Reading a nanobody interface with a bacterial antitoxin

A phenylalanine juts from a mostly helical surface of the target, a bacterial addiction module antitoxin, and offers its ring to a nanobody.

Target sequence: MQIKWLRRALRNLEQAHNYVFQENPTAAQELIIKIQNAANQLEKYPFMGKNGRIEGTRELIISHSPYILIYRVKEESVEILRILHTSKRYPK

Starting nanobody sequence: EVQLVESGGGLVQPGRSLTLSCAASGFSVRLASMGWYRQAPGKQRELVAAISGGRIYYADSVKGRFTISRDNAKNSIYLQMNSLRPEDTALYYCAALVLSLVALYWGQGTQVTVSS

Computed backbone of the complex, before any changes:
């Protein structure tokens, strides 16, 4: 399975990084690597996340962080749709 | 292909200055979190300075002496190192957290030696 990051997910990633960076650049880097590792597991295990709140999506909790990956499984790819902080309302 | 190429290291006397350069390819430095790290023998690699968007960070040990900058047109970052001390002796690495690729990249490093 190929991992594809959609534009909104990349913007979410940037926003999460920048929020943490202003206080702790090392923690921001670690967060991005943790998210990368979680997303890469979907290459091998595309269904490891829970069924999502929106039909056709799945949700993967990023361990030891307040972030969730929202994704969907296509025939040959896993599309990363959003990265959300657990305090953020979803679906809105 | 992402590459980071550091240059500008060398042997200098205490109190002198050096400028390190890191030329990037395969991504835009404007859109990445860029940093300079250093590793002295027997010590852990430590963050020296970082630049991401409009934000800049310096380690306490280099504040007021080192300046990180970014040139988007040359797709490069720089580290101006003033008032160098023997304690600044280390292998200096350019690092890029490329958010669009969701990946961390490292250069090969450039040696800075501060000695009488």
């Amino acid at each position: 399975m190929q991992i594809k990051w959609l534009r909104r997910a990349l913007r979410n990633l940037e926003q999460a990084h920048n929020y943490v960076f202003q206080e702790n650049p090392t923690a921001a880097q670690e967060l991005i690597i943790k998210i990368q590792n979680a997303a890469n597991q979907l290459e091998k295990y595309p269904f490891m996340g829970k069924n999502g709140r929106i039909e056709g999506t799945r949700e993967l909790i990023i361990s030891h962080s307040p972030y969730i990956l929202i994704y969907r499984v296509k025939e040959e790819s896993v599309e990363i749709l959003r990265i959300l902080h657990t305090s953020k309302r979803y679906p809105k | 292909e992402v590459q980071l190429v550091e240059s500008g290291g060398g042997l200098v006397q205490p109190g002198r200055s050096l400028t390190l350069s890191c030329a990037a390819s395969g991504f835009s430095v404007r859109l990445a979190s860029m940093g300079w790290y250093r590793q002295a023998p027997g010590k852990q690699r430590e963050l020296v300075a970082a630049i991401s968007g409009g934000r800049i960070y310096y380690a306490d040990s280099v504040k007021g002496r080192f300046t990180i900058s970014r040139d988007n047109a040359k797709n490069s970052i720089y580290l101006q190192m003033n008032s160098l001390r023997p304690e600044d002796t280390a292998l200096y690495y350019c690092a890029a957290l490329v958010l669009s690729l969701v990946a961390l990249y490292w250069g090969q490093g450039t040696q800075v030696t501060v000695s009488s």

Residues are numbered sequentially along each chain, not by an antibody scheme. The ring is the target's Phe21, and it meets Ala50, Ser52 and Arg55 of the binder's CDR2 loop. The binder's CDR3 loop covers a neighboring patch that includes the target's Leu13, His17, Gln29 and Ile32. All structures here, and all judgments of whether a mutation helps, harms or preserves binding, are computed rather than measured.

The binder's Leu104, in CDR3, rests against the target's Gln29 and Ile33. Suppose Leu104Ser were present. Would the nanobody become a poorer binder? Yes, a far poorer one by prediction, so the starting design remains the running best. Serine only grazes Ile33 and Gln36 of the target, and is probably too short and polar to cover the nonpolar surface that leucine buries.

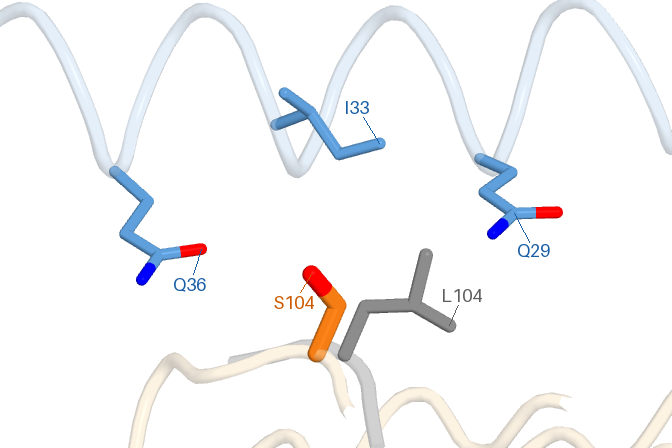
Leu104Ser beside the target's Gln29, Ile33 and Gln36, with the old side chain gray, the new one orange and target residues blue. In every panel, a dashed line is a polar contact in that particular model; only those that persist from model to model count as bonds in the text.

Next door, the binder's Ala103 makes only glancing contact with the target's Gln36. Would Ala103Gly make the binder better? Probably not; it looks worse, and alanine stays. Glycine keeps the same faint contact, and the binder's Leu97 even gains one with the target's His17, so the contacts do not explain the loss. Glycine may make the loop more flexible and costlier to hold in place.

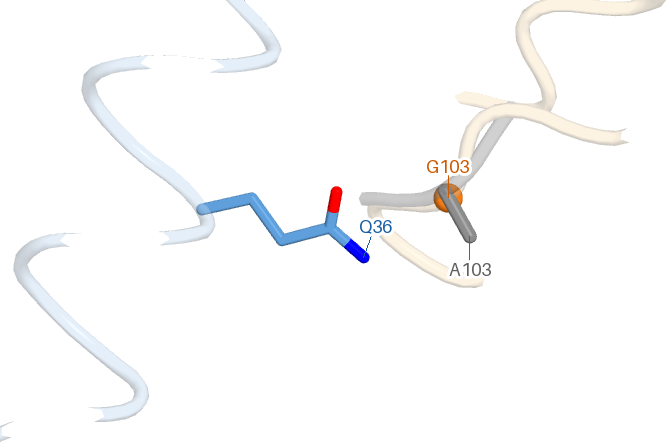
Ala103Gly shown with the target's Gln36.

In CDR2, the binder's Tyr57 lies against the target's Pro25. Is Tyr57Lys likely to strengthen binding? Yes, the prediction is an improvement, and this mutant becomes the running best. Lysine lies along the target's Phe21, Gln22 and Pro25 and hydrogen-bonds to the backbone of Gln22, while the binder's Ala50 also reaches Pro25. The flexible chain seems to suit this spot, offering methylene groups for packing and an amino group for a backbone carbonyl.

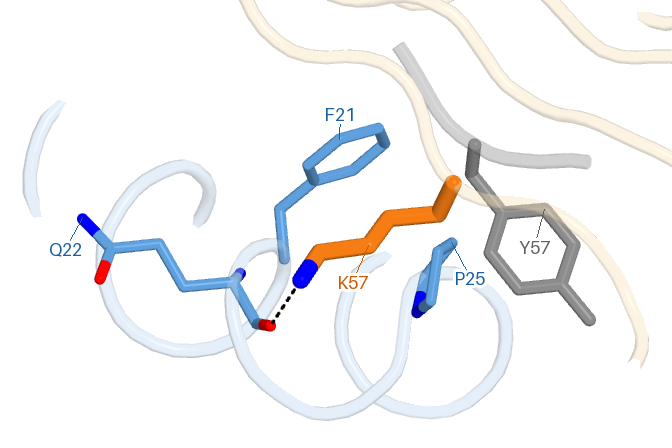
Tyr57Lys with Phe21, Gln22 and Pro25 of the target.

The binder's Leu97, in CDR3, sits against the target's Gln29 and Ile32. Suppose Leu97Tyr were present. Would binding suffer? Yes, it is predicted to suffer greatly, and the mutation is dropped. The tyrosine mutant cannot be placed reliably on the target, so its contacts are unknown. A plausible inference is that a long, rigid ring with a hydroxyl tip does not fit where leucine does.

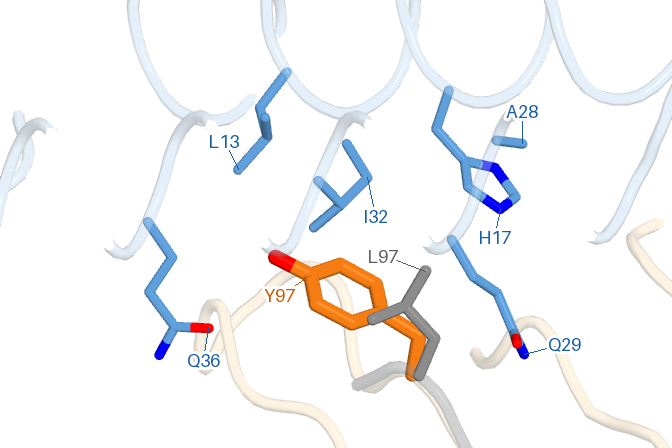
Leu97Tyr amid target residues including His17, Gln29 and Ile32.

Ser100 in the binder's CDR3 just brushes the target's Leu10. Would Ser100Arg make the binder better? Probably not; it looks unchanged, and the running best keeps serine. Arginine also does no more than brush Leu10, which suggests that its added length and charge find no useful partner.

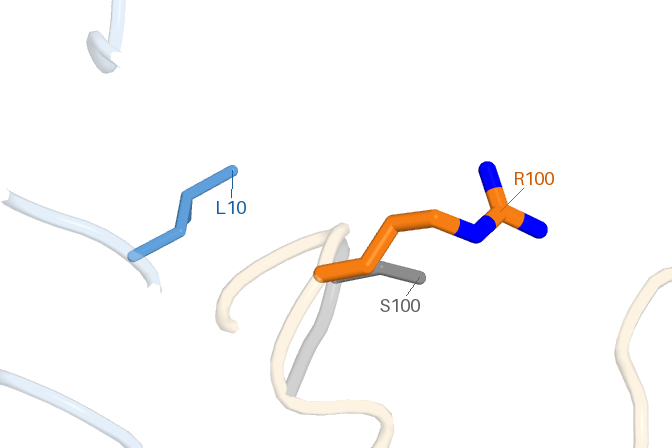
Ser100Arg near the target's Leu10.

The binder's Ile51, in CDR2, has only marginal contact with the target's Phe21. Is Ile51Leu likely to strengthen binding? No, it is predicted to be about neutral, and it is not kept. Leucine engages the ring as little as isoleucine does, so moving a methyl branch here presumably changes little that the target meets.

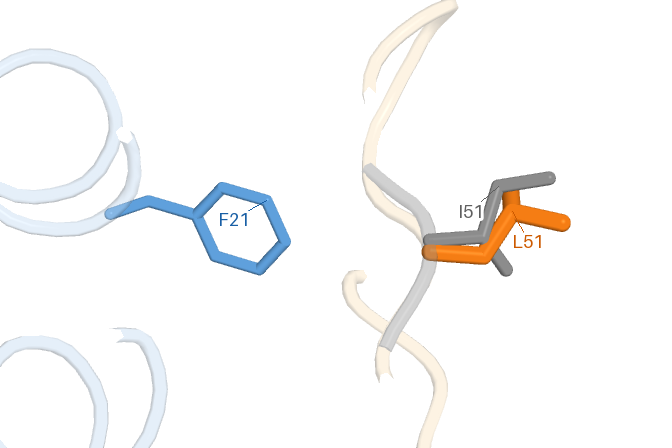
Ile51Leu shown with the target's Phe21.

Back in CDR3, the binder's Leu99 contacts the target's Glu14, His17 and Ile32. Suppose Leu99Phe were present. Would this be a poorer binder? No, it is modelled as a better one, and Phe99 joins Lys57 in the running best. The ring keeps Glu14 and His17 but leaves Ile32. Elsewhere, the binder's Ser52 gains a hydrogen bond to the target's Asn18, its Leu97 trades the target's Gln29 for His17, and its Ala50 loses the target's Pro25. A flat ring may sit better against His17, though the surrounding shifts could also contribute.

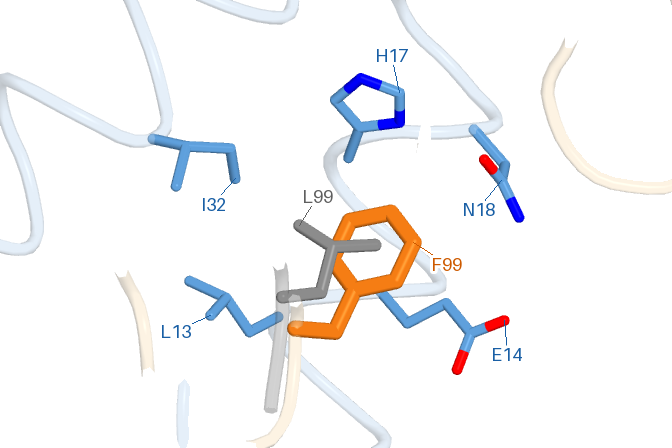
Leu99Phe with the target's Leu13, Glu14, His17, Asn18 and Ile32.

The binder's Ser100 still skims the target's Leu10. Would Ser100Tyr make the binder better? Probably not; it looks about the same, so serine stays. Tyrosine hardly meets Leu10 either. With arginine and tyrosine both making little difference, this position probably lies at the rim of the interface.

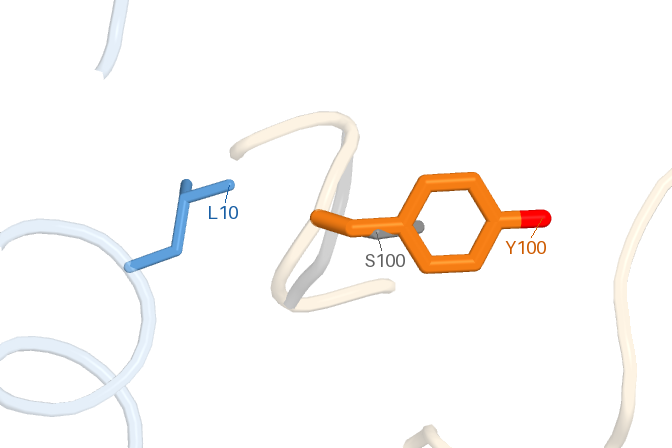
Ser100Tyr near the target's Leu10.

In the running best, Leu97 now touches the target's His17 and Ile32. Is Leu97Ile likely to strengthen binding? Yes, stronger binding is predicted, and the mutation is carried forward. Isoleucine holds Ile32 and recovers the target's Gln29 in place of His17, while the binder's Phe99 gains contact with the target's Leu13. The two side chains are the same size, so shape is the likely cause: branching nearer the backbone may let positions 97 and 99 fit better together.

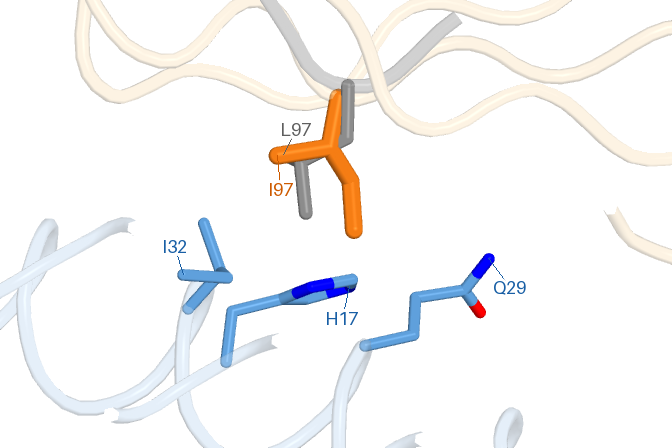
Leu97Ile with His17, Gln29 and Ile32 of the target.

The binder's Phe99 now covers the target's Leu13, Glu14 and His17. Suppose Phe99Val were present. Would the nanobody bind less well? Yes, that is the prediction, and phenylalanine stays. Valine reaches Leu13 and Glu14 but not His17, which the binder's Ile97 picks up, and the hydrogen bond from the binder's Ser52 to the target's Asn18 disappears. Valine appears too small to stand in for the ring.

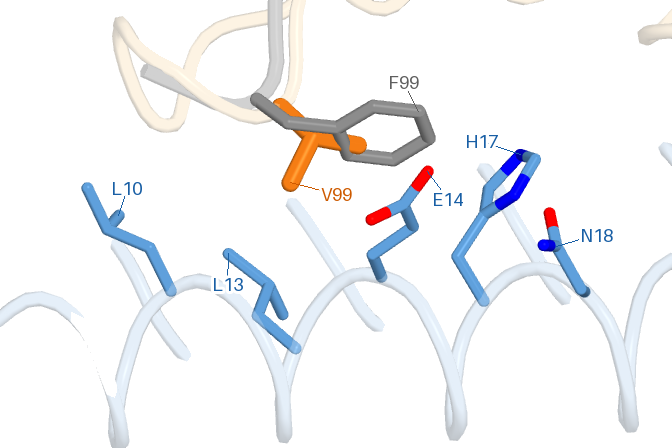
Phe99Val among target residues including Leu13, Glu14, His17 and Asn18.

Phe99Thr puts a small polar side chain where that same ring meets the target's Leu13, Glu14 and His17. Would it make the binder better? Probably not; it looks worse and is set aside. Threonine touches the same residues, and the binder's Ile97 adds His17, but its Ser52 loses the bond to the target's Asn18 and its Arg55 leaves the target's Phe21. Reaching the same neighbors seems insufficient; the ring may bury more surface and help seat CDR2.

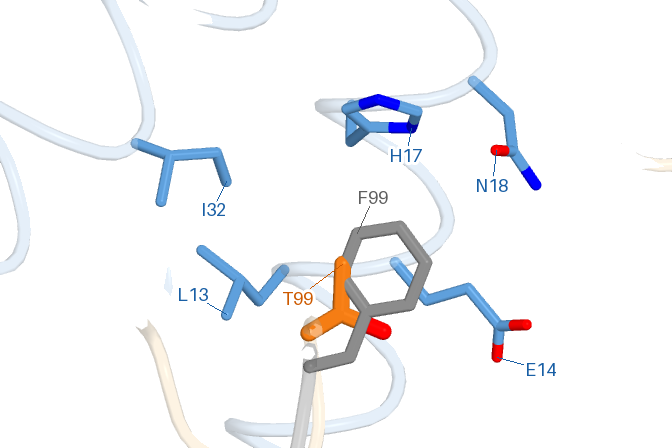
Phe99Thr with the target's Leu13, Glu14, His17, Asn18 and Ile32.

Phe99Glu instead replaces the ring with an acid beside the target's Leu13, Glu14 and His17. Is it likely to strengthen binding? No, it is expected to weaken binding severely, and the running best stands. No trustworthy bound arrangement emerges, so the reason can only be inferred. A carboxylate would be costly to bury against Leu13 and could be repelled by Glu14.

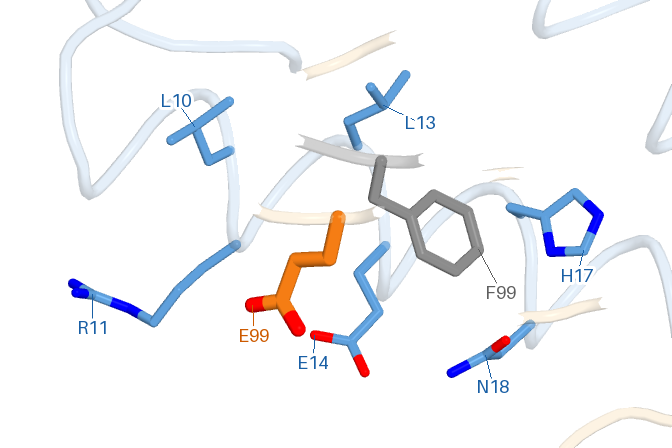
Phe99Glu among target residues including Arg11, Leu13, Glu14 and His17.

The binder's Ile97 nestles against the target's Gln29 and Ile32. Suppose Ile97Phe were present. Would this be a poorer binder? Yes, a poorer one as modelled, so isoleucine is retained. The ring keeps Ile32 but meets the target's Leu13 instead of Gln29, and the binder's Leu104 loses Gln29 too. Together with the tyrosine mutant, this suggests that aromatic bulk here disturbs the packing of CDR3.

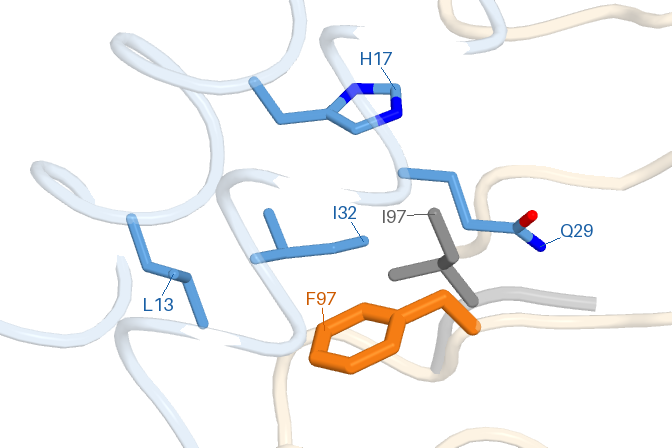
Ile97Phe with the target's Leu13, His17, Gln29 and Ile32.

In CDR2, the binder's Ser52 hydrogen-bonds to the target's Asn18 and leans on Phe21. Would Ser52Arg make the binder better? Probably not; it looks unchanged and is not adopted. Arginine preserves those interactions, adds contact with the target's His17 and forms a salt bridge with its Glu14. The cost of ordering and desolvating a long, charged side chain may cancel these gains.

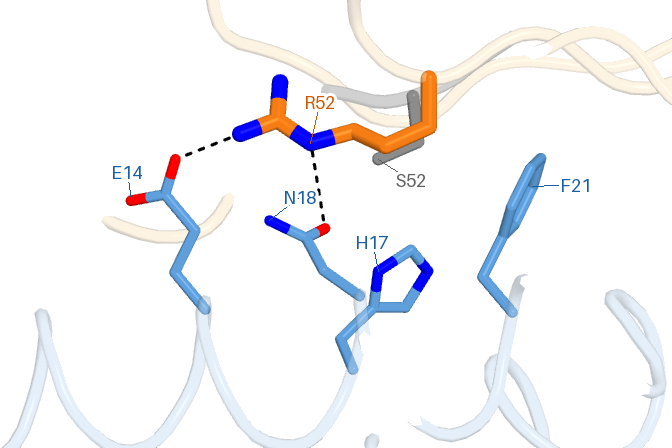
Ser52Arg with the target's Glu14, His17, Asn18 and Phe21.

The binder's neighboring Gly53 scarcely reaches the target's Asn18. Is Gly53Arg likely to strengthen binding? No, the computed effect is about neutral, and glycine remains. This arginine also forms a salt bridge with the target's Glu14. Such a pairing may be worth little if it is exposed, because water already solvates both charges well.

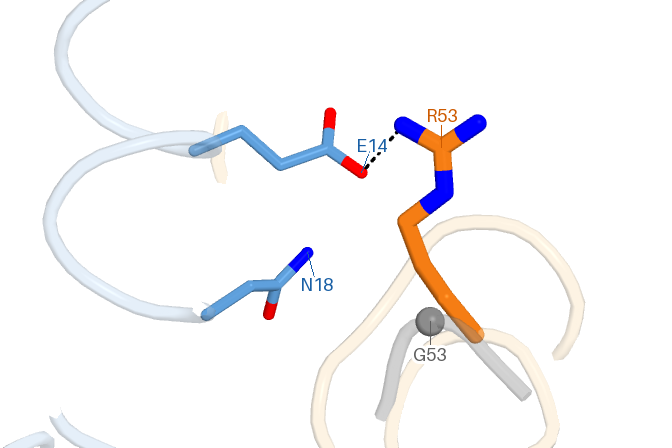
Gly53Arg with Glu14 and Asn18 of the target.

In CDR1, the binder's Ser33 hydrogen-bonds to the target's His17. Suppose Ser33Gly were present. Would the nanobody become a poorer binder? No, it is predicted to be about as good as before, and the running best is unchanged. Glycine loses the bond and only grazes His17, while the binder's Ile97 gains contact with that histidine. Either the new packing compensates or the hydrogen bond perhaps adds little.

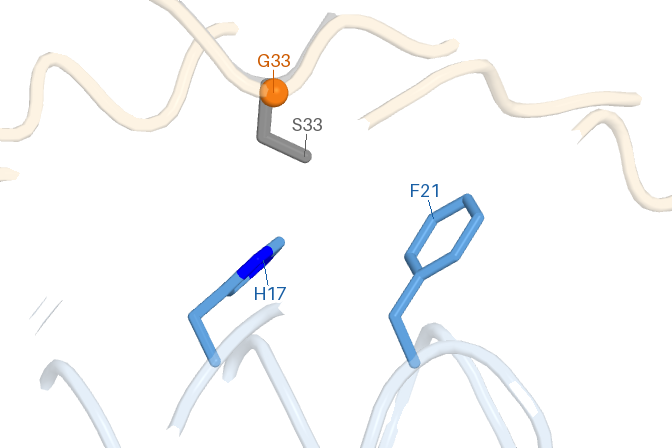
Ser33Gly with the target's His17 and Phe21.

The best design overall carries Tyr57Lys, Leu97Ile and Leu99Phe. It is predicted to bind far better than the start, and its interface is modelled with confidence.

Final nanobody sequence: EVQLVESGGGLVQPGRSLTLSCAASGFSVRLASMGWYRQAPGKQRELVAAISGGRIKYADSVKGRFTISRDNAKNSIYLQMNSLRPEDTALYYCAAIVFSLVALYWGQGTQVTVSS

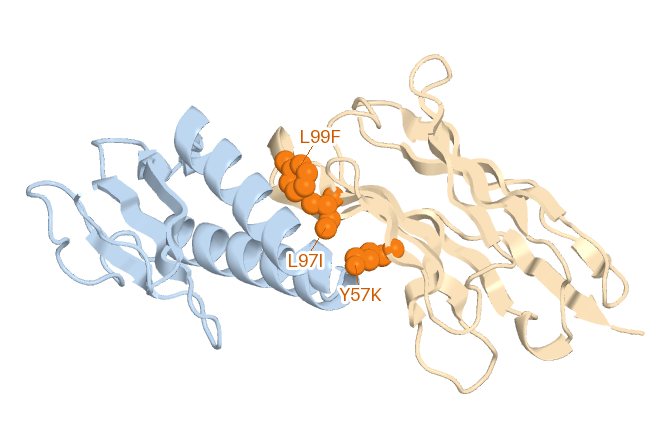
The whole final complex, with the target pale blue, the binder pale orange and the side chains from Tyr57Lys, Leu97Ile and Leu99Phe as orange spheres.

Against this target, the predictions favor a CDR3 with nonpolar side chains of well-matched shape: an aromatic ring at 99 against the target's Leu13, Glu14 and His17, isoleucine at 97 against Gln29 and Ile32, and leucine at 104 against Gln29 and Ile33. In CDR2 they favor lysine over tyrosine at 57, where it spans the target's Phe21 and Pro25 and bonds to the backbone of Gln22. The binder's Val102 meets the target's Trp5, Leu13 and Gln36, and its framework residues Tyr37, Leu47 and Trp106 reach the target around Pro25 and Gln29, but no mutant tests their importance.

The predictions disfavor aromatic rings at binder position 97, small side chains or especially an acid at 99, serine at 104 and glycine at 103. They show no clear benefit from salt bridges to the target's Glu14 from positions 52 or 53, and little response to the mutations at 33, 51 and 100. On the whole, they reward a close fit to the target's helices more than additional charge pairs.